# A nanobody against the PRD domain of CsiE

An arginine stood out at this site on the PRD domain of *Escherichia coli* stationary phase-inducible protein CsiE: a long, charged side chain on a helix, among largely hydrophobic neighbours.

Target sequence: QRDRQLRQSIKRLVNHFRELGNVRFYDEQGLCDQLYTHLAQALNRSLFAIGIDNTLPEEFARLYPRLVRTTRAALAGFESEYGVHLSDEESGLVAVIFGAWLMQENDL

Starting nanobody (VHH): EVQLVESGGGVVQPGGSLRLSCAASGFVFEFHTMHWVRQAPGKGPEWVSSIRPFTGTTLYADSVKGRFTISRDNSKNTLYLQMNSLRPEDTALYYCARTIRRARSPSNIIRFLDYSSQGTLVTVSS

Computed backbone of the complex, before any changes:
């Protein structure tokens, strides 16, 4: 039940990102699966006040500010559903996932 | 509304150089692979070059490798094509495009339906 609810929330997250970015994803199910793996752990960390210590999202935000801002905007509904506020470190890792999948949009 | 507006075309002698620009609006430019496509008089469209988002990985048609350089400036929502060592066979109407649909055909970089209606004309003539 929790698992099914989280998968539905992630589908809404992905839909919101698609609308904000005016983008498509080649394999939305694969994207949702990767986000599920990450966000299930991110919610557990947030519920137990466990931080992550990672400077990669700060560097990523400097390189790709629109991607990070779009990701944060898309996450607002997800955060509201769970009553959490994901740290910049956590939301930055979500942005890395979206960025990786946007790159897969095109074949060589 | 998605808009792509090309500029920088002109008449140039063989061996000359030109730099094309494409101003993009109506979508988040930095999320998209961008392409240059050209159409010579009496011929069908020919893919020229592509540049991917984020990493900026570039691809070129064999006919232009070593002579043309694609680039992008995400802060200006602008795509560029630097064309050096121009030849008469480079004469064409040049369009920029974004990917609309991912091709499943391994040999095809697909014609894109978001071609600007104008393009920019490059004429290489002595």
């Amino acid at each position: 039940q929790r698992d099914r609810q989280l998968r539905q929330s992630i589908k809404r997250l992905v839909n919101h990102f698609r609308e904000l970015g005016n983008v498509r994803f080649y394999d939305e199910q694969g994207l949702c699966d990767q986000l599920y793996t990450h966000l299930a752990q991110a919610l557990n960390r947030s519920l137990f006040a466990i931080g992550i210590d990672n400077t990669l999202p700060e560097e990523f935000a400097r390189l790709y500010p629109r991607l990070v801002r779009t990701t944060r905007a898309a996450l607002a509904g997800f955060e509201s559903e769970y009553g959490v506020h994901l740290s910049d470190e956590e939301s930055g890792l979500v942005a890395v996932i979206f960025g990786a999948w946007l790159m897969q949009e095109n074949d060589l | 509304e998605v808009q792509l507006v090309e500029s920088g075309g002109g008449v140039v002698q063989p061996g000359g150089s030109l730099r094309l620009s494409c101003a993009a609006s109506g979508f988040v430019f930095e999320f998209h692979t961008m392409h240059w496509v050209r159409q010579a008089p009496g011929k069908g469209p020919e893919w020229v070059s592509s540049i991917r988002p984020f990493t900026g990985t570039t691809l070129y048609a064999d006919s232009v490798k070593g002579r043309f350089t694609i680039s992008r400036d995400n802060s200006k929502n602008t795509l560029y094509l630097q064309m050096n060592s121009l030849r008469p066979e480079d004469t064409a109407l040049y369009y920029c495009a974004r990917t609309i649909r991912r091709a499943r055909s391994p040999s095809n970089i697909i014609r894109f339906l978001d071609y600007s209606s104008q393009g920019t004309l490059v004429t290489v003539s002595s």

All structures and binding changes described here were predicted by computation, and none was measured. Numbering runs sequentially along each chain rather than following an antibody scheme.

## The binding loops and the target's surface

One would expect the Thr33→Asn variant to bind about as tightly as the starting design. Neither could be placed reliably on the target, so no contacts explained the result, and Thr33 stayed.

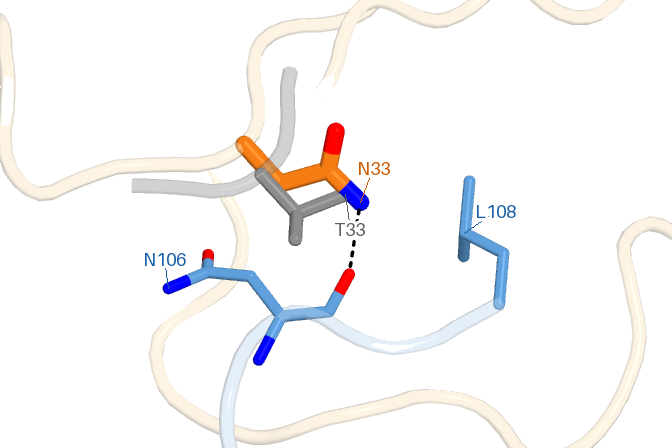
Thr33→Asn with target Asn106 and Leu108, showing the old side chain in gray, the new one in orange and target residues in blue. Here and below, any dashes link polar atoms that lie close in one sampled model; the description keeps to bonds found in a majority of the models.

Carrying Ile100→His in its third binding loop (CDR3), the binder was predicted to attach more firmly, and this became the running best. A credible binding arrangement now emerged, with His100 just grazing target Arg24. A polar ring may have suited that neighbourhood better than a hydrocarbon, though so slight a contact explained little.

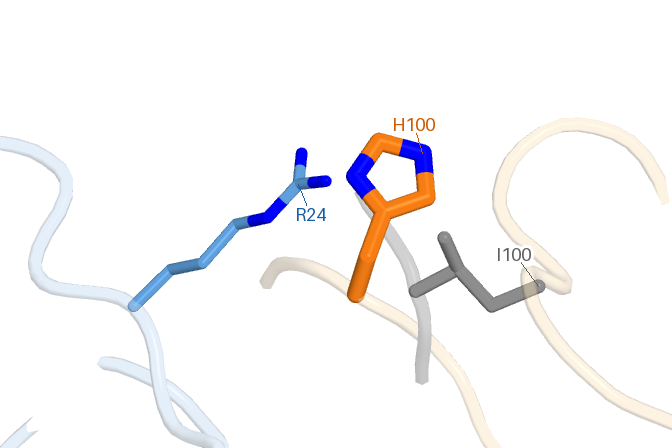
Ile100→His with target Arg24.

The His32→Phe variant, in CDR1, brought no predicted gain or loss. Histidine had hydrogen-bonded to the backbone of target Gly21 and Asn22 and rested against Val23, whereas phenylalanine simply lay against Asn22 and Val23. Contacts elsewhere came and went, perhaps balancing out, and the replacement was set aside.

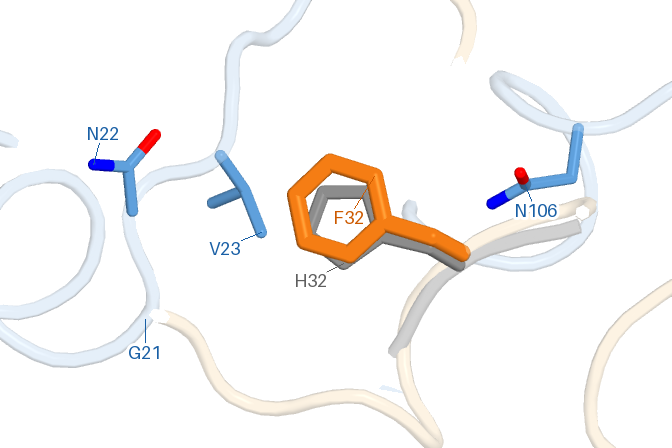
His32→Phe with target Gly21, Asn22, Val23 and Asn106.

## The target's last helix and tail

The Pro53→Leu variant gained predicted affinity and became the running best, with His100 retained. In CDR2, proline had touched only target Asn106, while leucine also reached Leu102, Met103 and Asp107. Its longer hydrophobic side chain probably covered the helix's nonpolar face better.

Other contacts shifted too. Binder Phe54 met target Gly99, binder Ser50 met target Leu108, and binder His100 hydrogen-bonded to target Tyr26. Meanwhile, binder His32 lost its hold on target Gly21 and Val23.

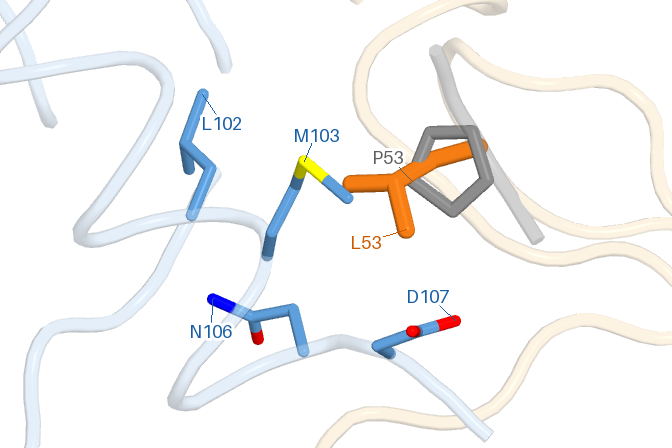
Pro53→Leu with target Leu102, Met103, Asn106 and Asp107.

One would expect the Ala103→Lys variant to bind about as tightly as the running best. Either side chain at this CDR3 position only brushed target Asp107 and Leu108, and lysine formed no salt bridge with the aspartate. Alanine stayed.

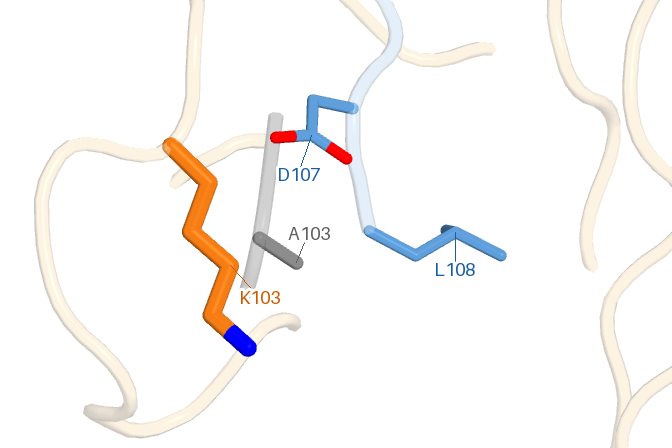
Ala103→Lys with target Asp107 and Leu108.

Carrying Arg104→Phe, the binder was modelled to attach with much the same firmness. Both residues merely skimmed target Leu108, so trading a charge for an aromatic ring apparently mattered little at this margin. Arginine was retained.

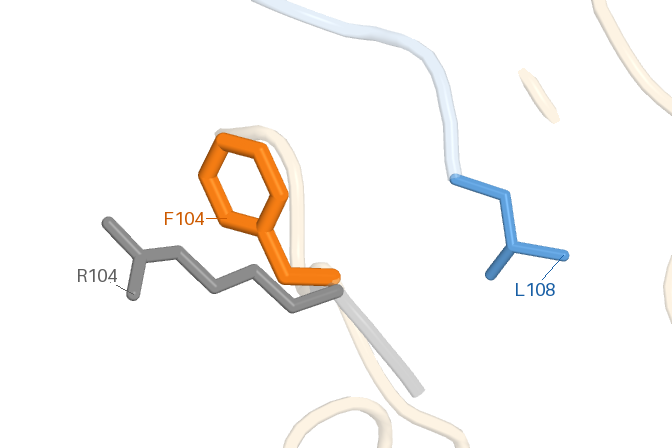
Arg104→Phe with target Leu108.

The Ala103→Ser variant offered neither gain nor loss in computed binding and was not adopted. Like alanine and lysine, serine hardly reached target Asp107 and Leu108. Similar results for nonpolar, charged and polar side chains suggested that this position contributed little.

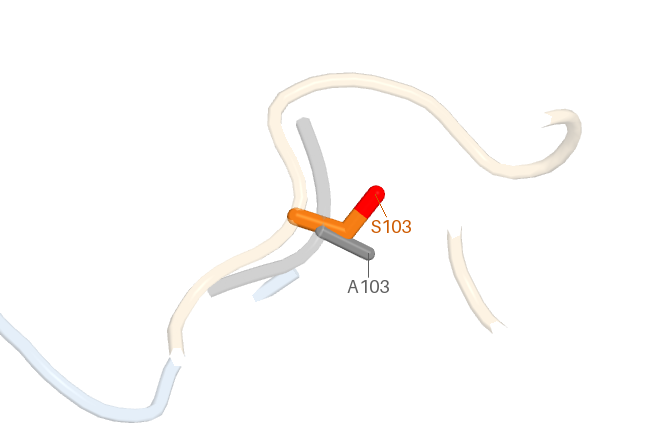
Ala103→Ser, with no target residue near enough to be drawn.

The Arg52→Lys variant roughly kept its predicted affinity. In CDR2, lysine reproduced arginine's salt bridge to target Asp107 and its packing against Asp107 and Leu108. A positive charge on a long, flexible stem seemed sufficient here, but with no advantage to the change, Arg52 remained.

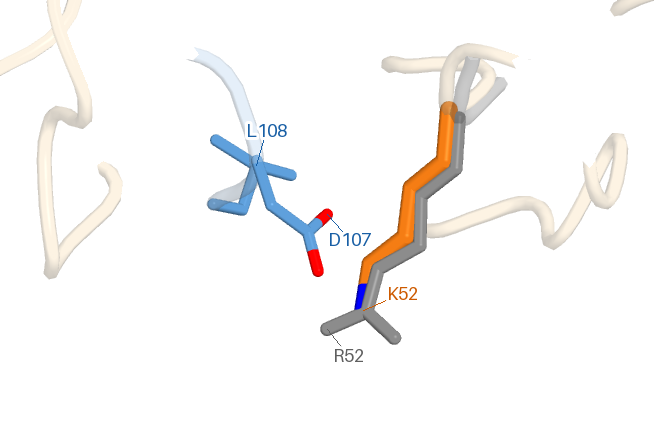
Arg52→Lys with target Asp107 and Leu108.

## CDR1 against target Arg66 and Asn22

One would expect the Glu30→Asp variant to bind far more weakly than the running best. Glutamate had lain against target Arg66, and the shorter aspartate made a salt bridge with it instead. Although some contacts formed elsewhere, binder Thr33, Arg52 and Leu53 lost their packing against target Leu108, Asp107 and Leu102, respectively. The shorter reach may have shifted the binder, gaining an attractive charge pair at the expense of the wider fit. Glu30 stayed.

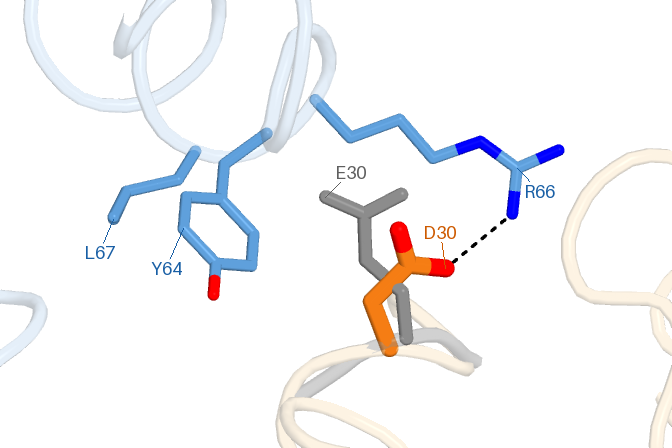
Glu30→Asp with target Tyr64, Arg66 and Leu67.

Carrying Phe27→His, the binder was predicted to attach much less firmly, and the variant was discarded. Phenylalanine had rested against target Asn22, but with histidine no dependable placement was found. The smaller, more polar ring may have weakened that contact or the loop's own packing.

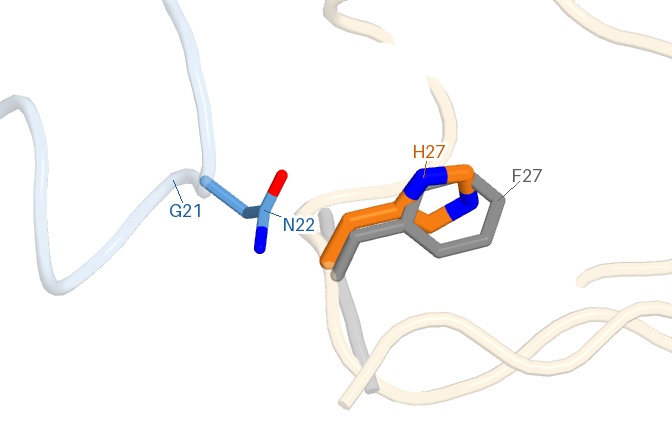
Phe27→His with target Gly21 and Asn22.

The His32→Phe variant, now made with Leu53 present, was a keeper, predicted to bind better. It exchanged histidine's hydrogen bond to the backbone of target Asn22 for packing against Val23, while binder Val28 gained a main-chain hydrogen bond with target Gly21.

The same replacement had been neutral alongside Pro53. Since then, histidine had lost its contacts with target Gly21 and Val23, so there was plausibly less to give up and more for a hydrophobic ring to recover. The running best now held Phe32, Leu53 and His100.

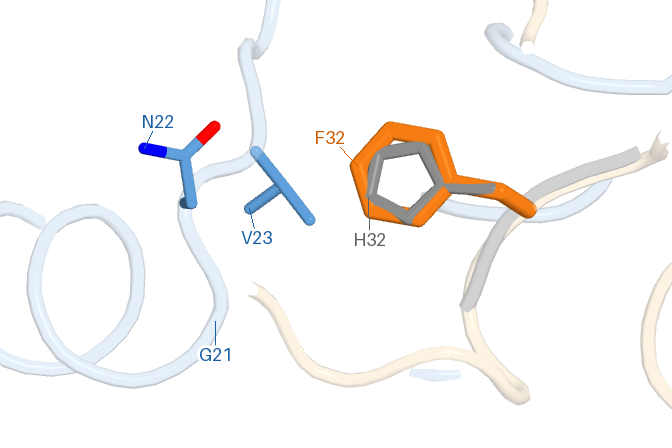
His32→Phe with target Gly21, Asn22 and Val23.

The Phe27→Ser variant lost a great deal of predicted affinity and was rejected. Where phenylalanine had met target Asn22, serine left the binder without a trustworthy position on the target. Together with the histidine result, this suggested a need for a large nonpolar side chain.

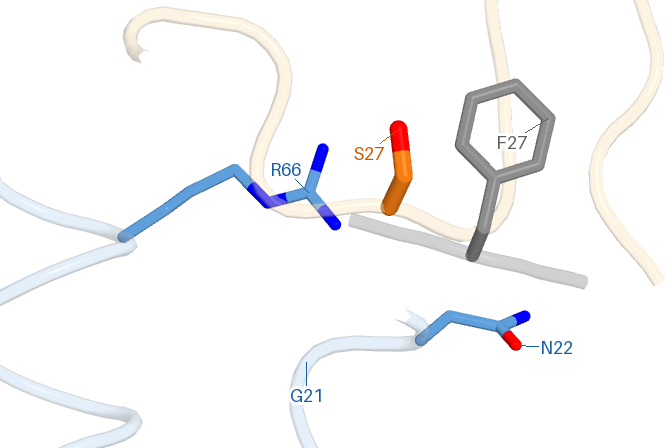
Phe27→Ser with target Gly21, Asn22 and Arg66.

## CDR3 along the target's tail

One would expect the Arg102→Met variant to bind about as tightly as the running best. Methionine preserved the main-chain hydrogen bond with target Glu105 and the packing against Asp107 and Leu108, but lacked arginine's hydrogen bond to the Leu108 backbone. Backbone pairing and side-chain length therefore seemed more important than charge. Arg102 was retained.

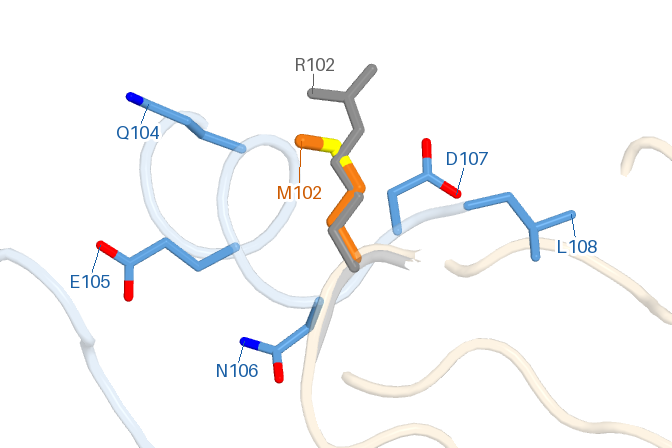
Arg102→Met with target Gln104, Glu105, Asn106, Asp107 and Leu108.

## The start of CDR1, beside target Gly21

Carrying Val28→Tyr, the binder was expected to attach far less firmly. Valine had nestled against target Gly21 and Arg66, its backbone hydrogen-bonded to that of Gly21. With tyrosine the complex could not be modelled reliably, perhaps because the bulky ring prevented such a close approach. Valine stayed.

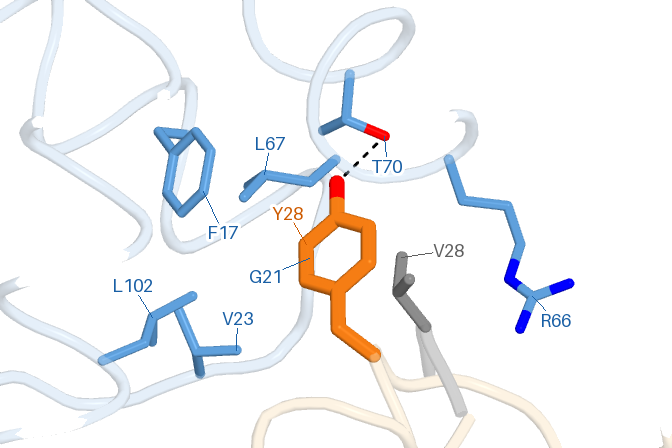
Val28→Tyr with target Phe17, Gly21, Val23, Arg66, Leu67, Thr70 and Leu102.

The Gly26→Ser variant yielded no clear gain or loss in predicted binding. Both residues made only glancing contact with target Asn22. Elsewhere, hydrogen bonds lost from CDR1 may have been offset by new CDR3 packing against target Glu105 and Asn106. Glycine was kept.

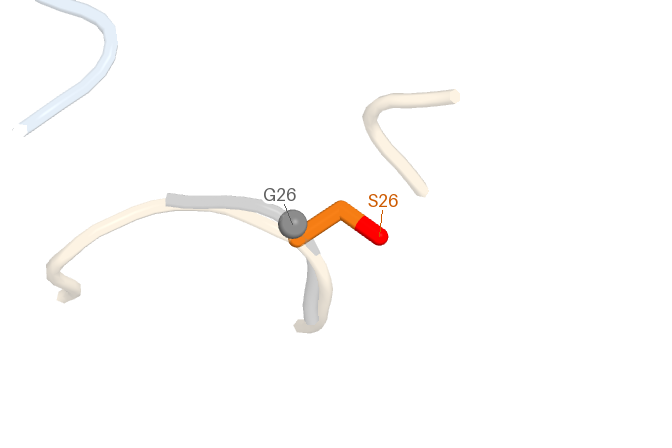
Gly26→Ser, with no target residue near enough to be drawn.

## The whole interface

The best design overall was His32→Phe + Pro53→Leu + Ile100→His. It was predicted to bind far better than the start, although its modelled interface was only moderately certain.

Final nanobody: EVQLVESGGGVVQPGGSLRLSCAASGFVFEFFTMHWVRQAPGKGPEWVSSIRLFTGTTLYADSVKGRFTISRDNSKNTLYLQMNSLRPEDTALYYCARTHRRARSPSNIIRFLDYSSQGTLVTVSS

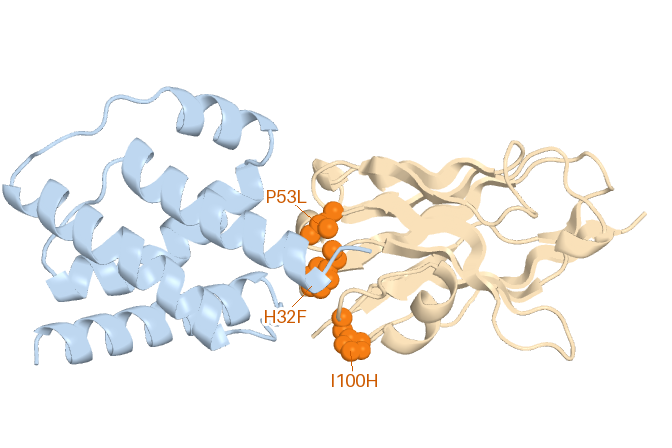
The whole final complex, with the target pale blue, the binder pale orange and the side chains that differ from the start as orange spheres.

The predictions favored hydrophobic side chains over the target's nonpolar surface: binder Leu53 against target Leu102 and Met103 and, with that leucine present, binder Phe32 against target Val23. Binder Phe31 and Phe54 also packed broadly, both reaching target Leu67 and Leu102, although neither was tested by replacement.

Around this core, the predictions favored histidine at binder position 100, hydrogen-bonding to target Arg24 and Tyr26. They accepted either arginine or lysine at binder position 52, opposite target Asp107, and a long side chain, charged or not, at binder position 102. Replacements at the binder's peripheral positions 26, 103 and 104 made little difference.

The strictest preferences lay in CDR1, facing target Gly21, Asn22 and Arg66. There the predictions favored keeping binder Phe27, Val28 and Glu30, and avoiding a smaller polar residue at 27, a bulky ring at 28 or a shorter acid at 30, even one that offered a salt bridge.